Target, phosphohistidine phosphatase SixA from Desulfarculaceae: MEIYLMQHGPNLPPEQDPQEGLSPEGEVVVSRTAVALARLALHPGLMISSPKARARQSADIVSRALNYDPTQILVSDQVKAMTEPGDTLQFLAAQQEQAPLLVVGHLPNLAKVTAGLLSAAGQAQVDFQRGGVCALQVEDLPRGKGKLLWYLPPAVTALMAN

Starting antibody Fv: VH: EVQLVESGGGLVQPGGSLRLSCAASGFTSSYGRIHWVRQAPGKGLEWIGEIRPKNGKTNVHEKFKDRFTISVDKAKNSAYLQMNSLRAEDTAVYYCTRPGRETKILGALAVWGQGTLVTVSS VL: DIQLTQSPSSLSASVGDRVTITCRASESLLEYFFNFLQWYQQKPGKAPKLLIYAASKLDSGVPSRFSGSGSGTDFTLTISSLQPEDFATYYCQQSTSGITFGQGTKLEIK

The two are predicted to dock like this:
């Protein structure tokens, strides 16, 4: 099965938006990533987002570019920044029949989840950037032994969207 | 939740063959793995092997590979254990089992049938 | 195969007792986030029932008097206050490499 792990786009500081939603720059970054993913012909069976405004807004932008019904996005605390990565993996394992999965979440959680999927020792590192997307192929969640298919930082997705 | 019911057990002579069935309510081809486990009278549990209904791929323990075959029929919502060249030591209750929806860790077997008895005797 | 050795092989205890059963693996069952070790209860004439998965997580509907602990190679099942319905045989099981069961621990209630 395929799993796509996306970090939300750049957000406003709390003094400008108490909900810390996407900045105008963040909307542009995420829109470019969404176009790049559409050009790769991604068809997620399930999109998952953290309840944070910046994650939900990023997932909404991506869902529209992929012709995915935004009302079917599963919102869950299990993909928040400080969620234990083992709990996140267990949650994703419960969803794996709806793969491919596309997750919009946060650091440090996404980095730890990715590390656990790529190696049994958890030593792998992917340098996530806001608006970037990592693609993995796994056999059975929550177990590791996944394969890295690609990682697209926002600088690359911007070029793909041109 | 899915229920499992084993059938096809009975008395068979040494050297004989027998096919066990595992019928599932709501069984789907993409759902988890189906396992076969046996238990000889008064003895412990012994894993035989597994099948992934999604692609039909099997993993059978080395002890059984040359005599036992696992298969699935998606149209009948059933998995099968084909046992050949049966011996007296194959006398056991045979279970099919699978992961539960909520216990999605590899090899955590939450759903069991009630078992079917196979007796290998002259 | 990964071997699992349970201790004790059998025991008798009274209602209300605290009971512990151990399981030792020949190799580590820990993969980064998870210990791939399960505990099952089996009553005579019945199929096994999953109690604990991932060493310490209670399966749905299992009474809270059951708990699991340990990591790597050494694991423990605990029943905090034994009830009459806990008369059974208990098995540990690994799923790190294939599937292996421990030899079982028979718990008899006085």

The site comprised SixA helices around Pro85–Ala94 and Lys112–Gly116, and loops bearing Glu97, Ala120 and Asp140–Arg143. Initially, light-chain aromatics lay against the helices, while heavy-chain arginines paired with Glu139 and Asp140. Numbering is sequential along each chain, and residues without a chain label belong to SixA. All structures and binding effects were computed rather than measured. Each design was compared with the parent, the best design up to that point.

In the starting binder, heavy-chain G32L and K104Q boosted predicted binding. Heavy-chain Lys104 had only rested against Ala94, whereas the glutamine amide hydrogen-bonded to Gln96 and the Ala93 backbone. Heavy-chain Arg101 and Glu102 also gained hydrogen bonds. Heavy-chain position 32 made no lasting contact before or after, so the glutamine was the likelier contributor, although neither swap was tested alone. This design became the parent.

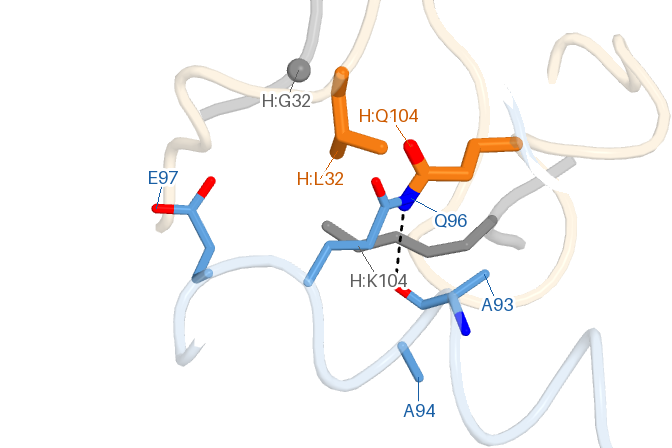
Heavy-chain K104Q and G32L near Ala93, Ala94, Gln96 and Glu97, with old side chains gray, new ones orange and target residues blue. Only one of the repeated predictions is pictured each time, with dashes for its possible hydrogen bonds; the text counts only contacts that most of the models share.

Heavy-chain S30G and K57V with light-chain F34T and F36N amounted to a large predicted loss, and no reliable complex emerged. The swaps removed a heavy-chain salt bridge to Glu139 and two light-chain rings, one against Gly86, Gln90 and Pro142, the other against Arg143. Small polar replacements probably could not cover those surfaces.

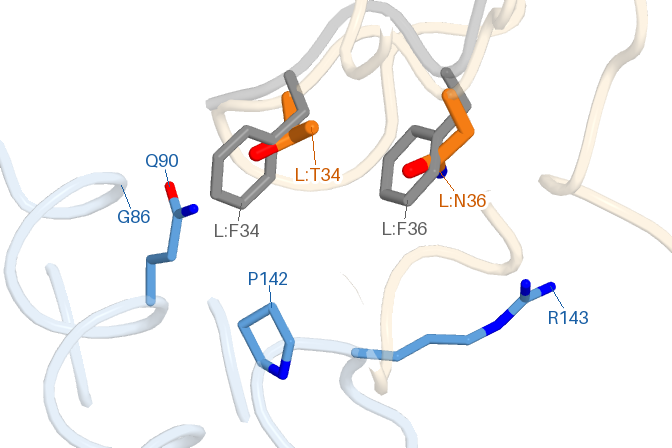
Light-chain F34T and F36N with Gly86, Gln90, Pro142 and Arg143.

Heavy-chain I105L with light-chain Y32F had this effect: predicted affinity fell. The leucine kept Gln90, Leu141 and Pro142 but lost the isoleucine's contact with Leu89. The phenylalanine retained only Gly116, giving up Ala121, Gly122 and a backbone hydrogen bond to Ala120. Both conservative swaps thus thinned the interface.

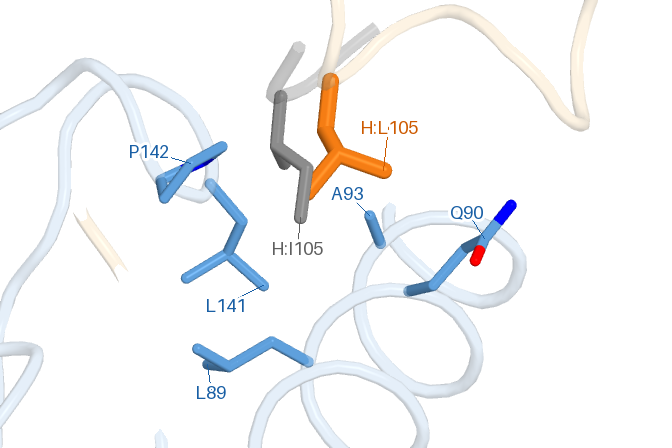
Heavy-chain I105L with Leu89, Gln90, Leu141 and Pro142.

Applied to the parent, heavy-chain S30T and I105L were predicted to be detrimental. The threonine kept the serine's backbone hydrogen bond to Glu97 and added another, while the leucine traded Leu141 for Ala93. Losing the larger hydrophobic partner may have mattered, but the contacts offered no clear explanation.

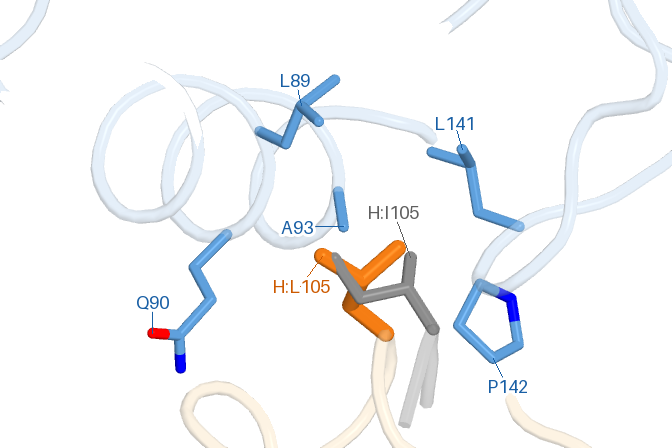
Heavy-chain I105L with Leu89, Ala93, Leu141 and Pro142.

In this binder, heavy-chain R101M and light-chain F33Y left predicted binding about the same. The methionine still touched Ala94 but could not reproduce the arginine's hydrogen bond to its backbone. The tyrosine stayed against Pro85 and Lys112 and bonded to the Lys112 backbone, but left Gly86, Leu89 and Gly116. Gains and losses may have cancelled, and the parent was retained.

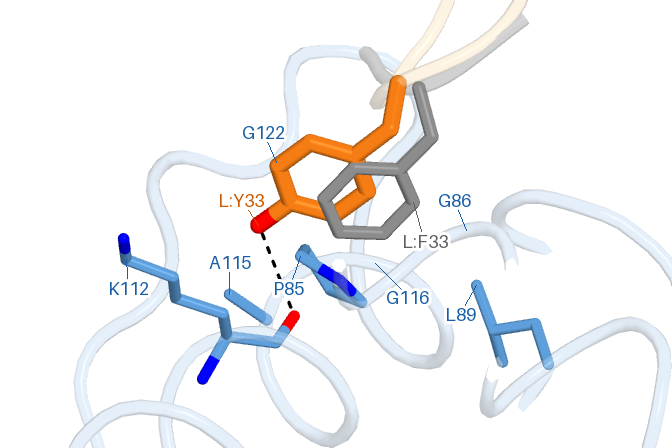
Light-chain F33Y with Pro85, Gly86, Leu89, Lys112 and Gly116.

Heavy-chain S30T, R33W and Q104L with light-chain F34L represented a loss for modelled binding. Heavy-chain Leu104 lay against Ala93 and Ala94 without the glutamine's two hydrogen bonds, and heavy-chain Trp33 only grazed Asp140, where arginine had formed a salt bridge. Light-chain Leu34 kept Gly86 but not Gln90 or Pro142. New contacts with Arg143 elsewhere apparently did not compensate.

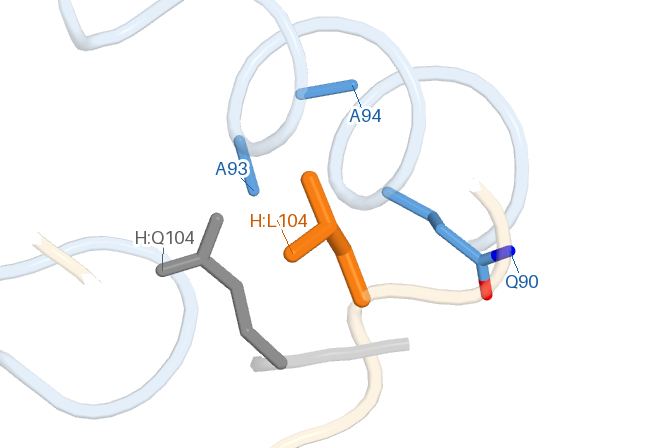
Heavy-chain Q104L with Gln90, Ala93 and Ala94, the old binder overlaid on the new pose.

The combined effect of heavy-chain Y31Q and light-chain Y32R was lower predicted affinity. The glutamine held Glu97 but lost the ring's contacts with Met1 and Gln96. The arginine bonded to the Gly116 and Ser119 backbones while giving up Ala120 through Gly122, and heavy-chain Gln104 lost its bond to Ala93. Flexible polar side chains seemed poor substitutes for the two rings.

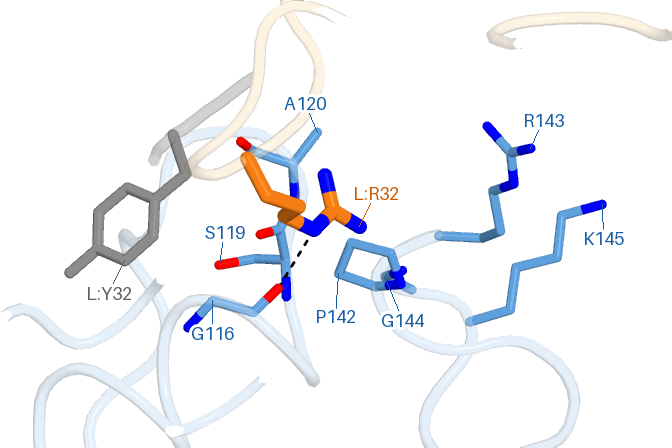
Light-chain Y32R with Gly116, Ser119, Ala120 and Gly144.

Applied together, heavy-chain S30R and light-chain F34Y were predicted to impair binding. The arginine merely preserved the backbone bond to Glu97. The tyrosine gained a hydrogen bond to the Gly86 backbone but lost Gln90 and Pro142, perhaps because accommodating the hydroxyl shifted the ring.

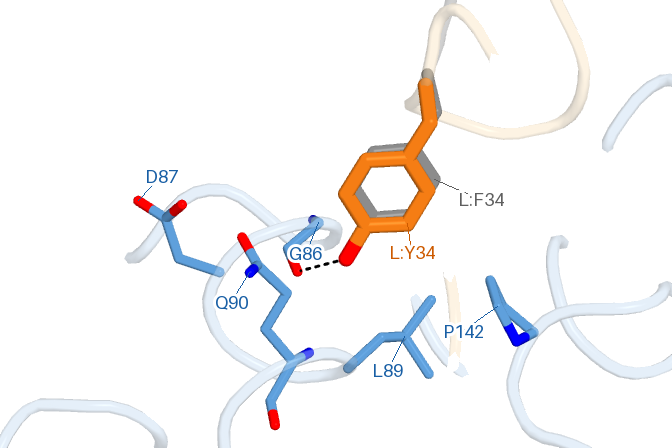
Light-chain F34Y with Gly86, Gln90 and Pro142.

In this binder, heavy-chain S30V and Y31W with light-chain F33S and T96L sharply reduced predicted binding. The complex could not be placed with confidence. Light-chain Phe33 had spanned Pro85, Gly86, Leu89, Lys112 and Gly116, a surface too broad for serine, making that swap a plausible but unproven cause.

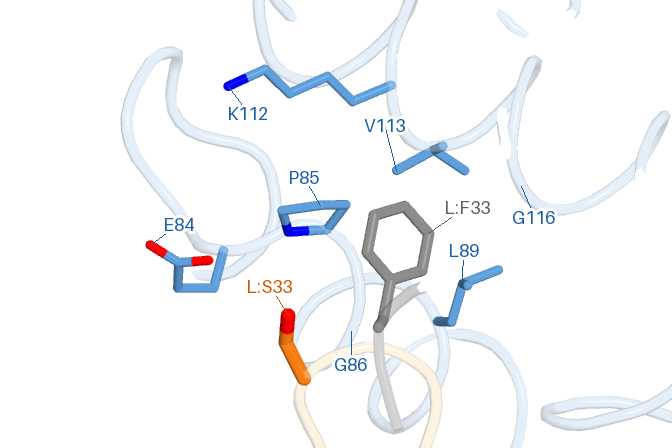
Light-chain F33S with Pro85, Gly86, Leu89, Lys112 and Gly116.

Heavy-chain Y31R with light-chain F36I was a major loss for computed binding and gave no dependable pose. The tyrosine had covered Met1, Gln96 and Glu97, and the phenylalanine had lain against Arg143. Although arginine might have paired with Glu97, neither replacement offered a flat aromatic face.

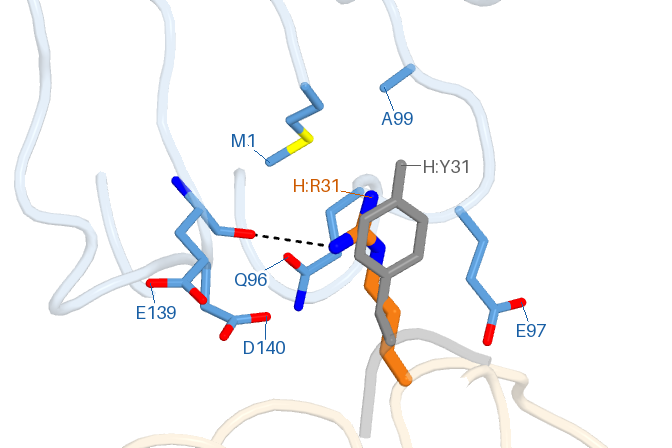
Heavy-chain Y31R with Met1, Gln96 and Glu97.

Heavy-chain R33W and I105L with light-chain Y32F and F34L had this result: predicted affinity rose. Heavy-chain Trp33 exchanged the Asp140 salt bridge for packing against Asp140 and Arg143 and a hydrogen bond to the Leu141 backbone. Heavy-chain Leu105 kept all the isoleucine's partners. Light-chain Phe32 left the Ala120 loop for a hydrophobic patch of Leu89, Gly116, Leu117 and Leu141, while light-chain Leu34 touched only Gly86. Heavy-chain Glu50 gained a salt bridge to Arg143.

Each swap had previously appeared in a weaker design, so the benefit seemed to depend on context, possibly with the smaller light-chain Leu34 making room for the neighbouring ring. This design became the parent.

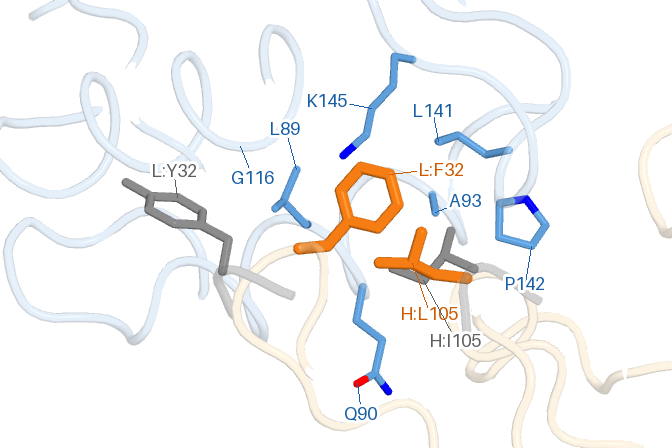
Light-chain Y32F and heavy-chain I105L with Leu89, Gly116, Leu141 and Pro142, the old binder overlaid on the new pose.

Applied to the new parent, heavy-chain Y31R and E102D with light-chain L34A and S95E were predicted to be highly detrimental, leaving no credible complex. The ring against Gln96 and Glu97 was removed, and the side chain against Gly86 shortened. The other two positions had bonded to Gln90 and Arg143 through their backbones, so altered side chains there promised no obvious benefit.

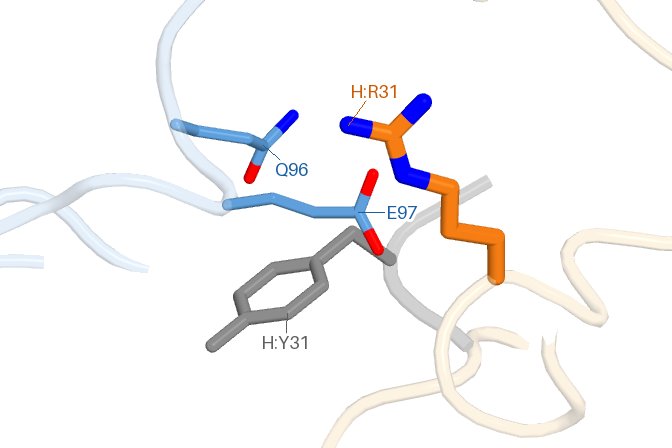
Heavy-chain Y31R with Gln96 and Glu97, the variant overlaid on the parent's pose.

In this binder, light-chain F33Q and L34T greatly weakened predicted binding, and the pose was uncertain. The original pair had covered Pro85, Gly86, Lys112 and Gly116. Exposed proline and glycine surfaces generally suit nonpolar partners, which may explain why two polar replacements fared poorly.

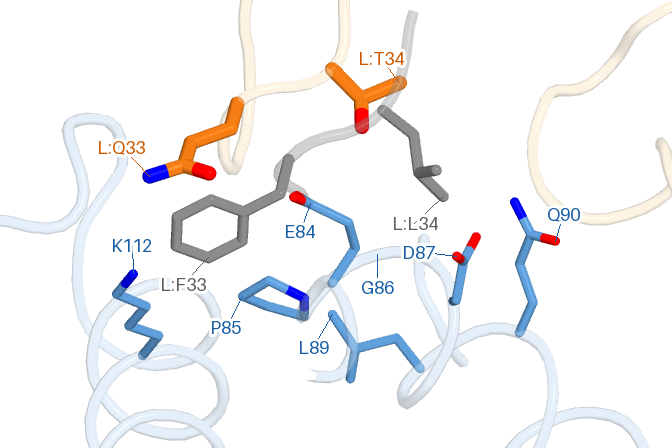
Light-chain F33Q and L34T with Pro85, Gly86 and Lys112.

Heavy-chain Y31S and L106H came out as a large predicted loss. The serine hydrogen-bonded to Glu97 in place of the ring's packing against Gln96 and Glu97, and the histidine added a hydrogen bond to the existing Gln90 contact. However, heavy-chain contacts with Asp140, Leu141 and Pro142 were lost elsewhere, suggesting that the local bonds came at the expense of overall fit.

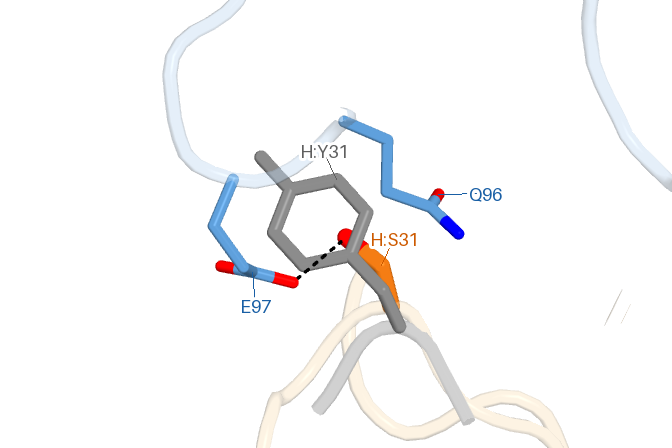
Heavy-chain Y31S with Gln96 and Glu97.

The consequence of heavy-chain E50W with light-chain S95W was a steep fall in predicted affinity, without a trustworthy pose. Both original residues had held Arg143, the glutamate by a salt bridge and the serine through its backbone. Two indoles removed the countercharge and probably crowded the arginine.

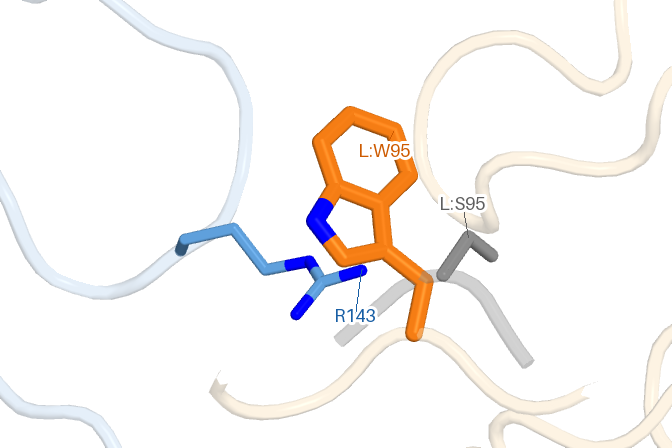
Light-chain S95W with Arg143.

Applied to the parent, heavy-chain S29D and Y31L were predicted to be very damaging, and no convincing complex was obtained. The serine had hydrogen-bonded to Glu97, which an aspartate would be expected to repel. The leucine also removed the ring that had covered Gln96 and Glu97.

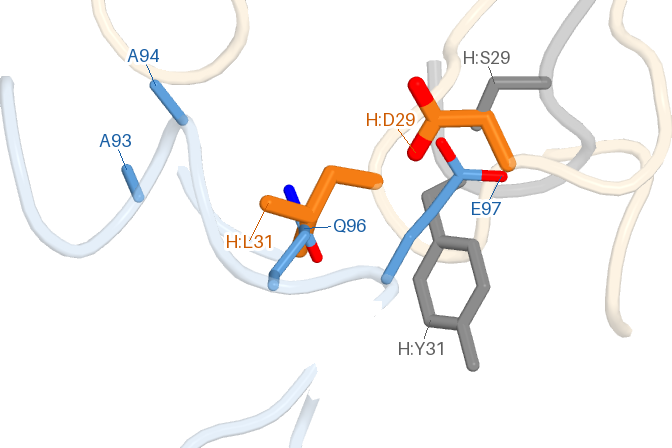
Heavy-chain Y31L and S29D with Gln96 and Glu97, the variant overlaid on the parent's pose.

In this binder, light-chain L30Y and T96L improved predicted binding. Light-chain position 30 had no persistent contact in either form, and light-chain position 96 went from brushing Arg143 to brushing Pro142. Light-chain Phe32 and Phe36 gained Pro142, and light-chain Leu34 gained Gln90, while three heavy-chain hydrogen bonds disappeared. Direct contacts did not explain the gain, which may have reflected resettling of the light-chain loops. Both swaps were kept.

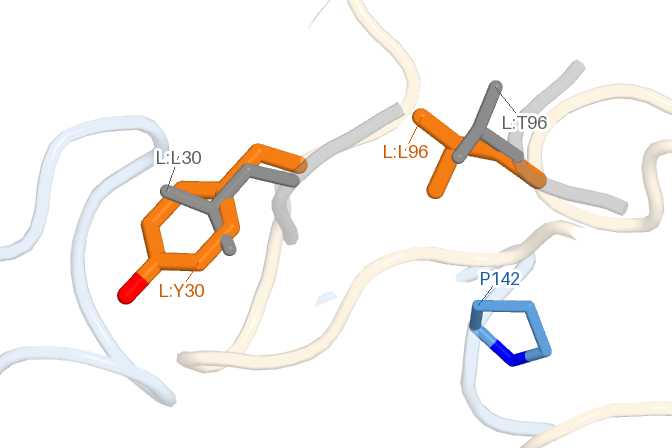
Light-chain T96L and L30Y with Pro142.

That design was the best overall, with a confidently modelled interface and far better predicted binding than the start. It carried heavy-chain G32L, R33W, K104Q and I105L and light-chain L30Y, Y32F, F34L and T96L.

Final sequence: VH: EVQLVESGGGLVQPGGSLRLSCAASGFTSSYLWIHWVRQAPGKGLEWIGEIRPKNGKTNVHEKFKDRFTISVDKAKNSAYLQMNSLRAEDTAVYYCTRPGRETQLLGALAVWGQGTLVTVSS VL: DIQLTQSPSSLSASVGDRVTITCRASESLYEFFLNFLQWYQQKPGKAPKLLIYAASKLDSGVPSRFSGSGSGTDFTLTISSLQPEDFATYYCQQSLSGITFGQGTKLEIK

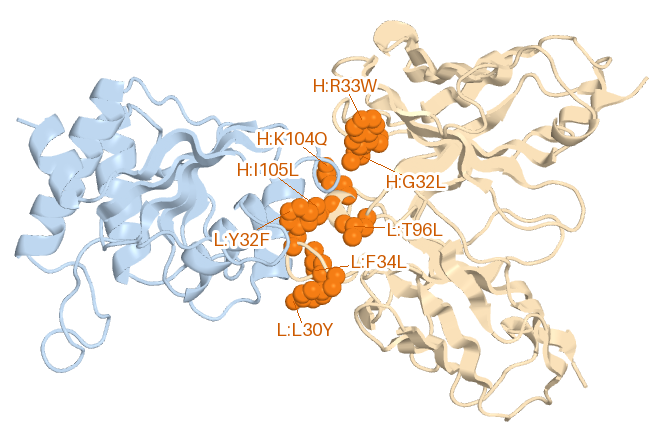
The final complex, with SixA pale blue, the binder pale orange and side chains differing from the start as orange spheres.

The predictions favored nonpolar coverage of the SixA surface formed by Pro85, Gly86, Leu89, Gly116, Leu141 and Pro142. This came from aromatics at light-chain positions 32, 33 and 36 and leucines at light-chain 34 and heavy-chain 105, with the new residues there paying off only in combination. Polar groups were favored around that surface: heavy-chain Gln104 for Ala93 and Gln96, heavy-chain Ser29 for Glu97, heavy-chain Glu50 for Arg143, and heavy-chain Arg52 and Lys57 for Asp140. Heavy-chain Tyr31 covered Gln96 and Glu97, and every design replacing it fared worse.

Because swaps were always tested in groups, individual assignments remained inferences. With that caveat, the predictions argued against losing the rings at heavy-chain 31 and light-chain 33 or 36, placing small or polar residues at light-chain 34, adding an acid beside Glu97, crowding Arg143, or trading broad packing for an isolated hydrogen bond.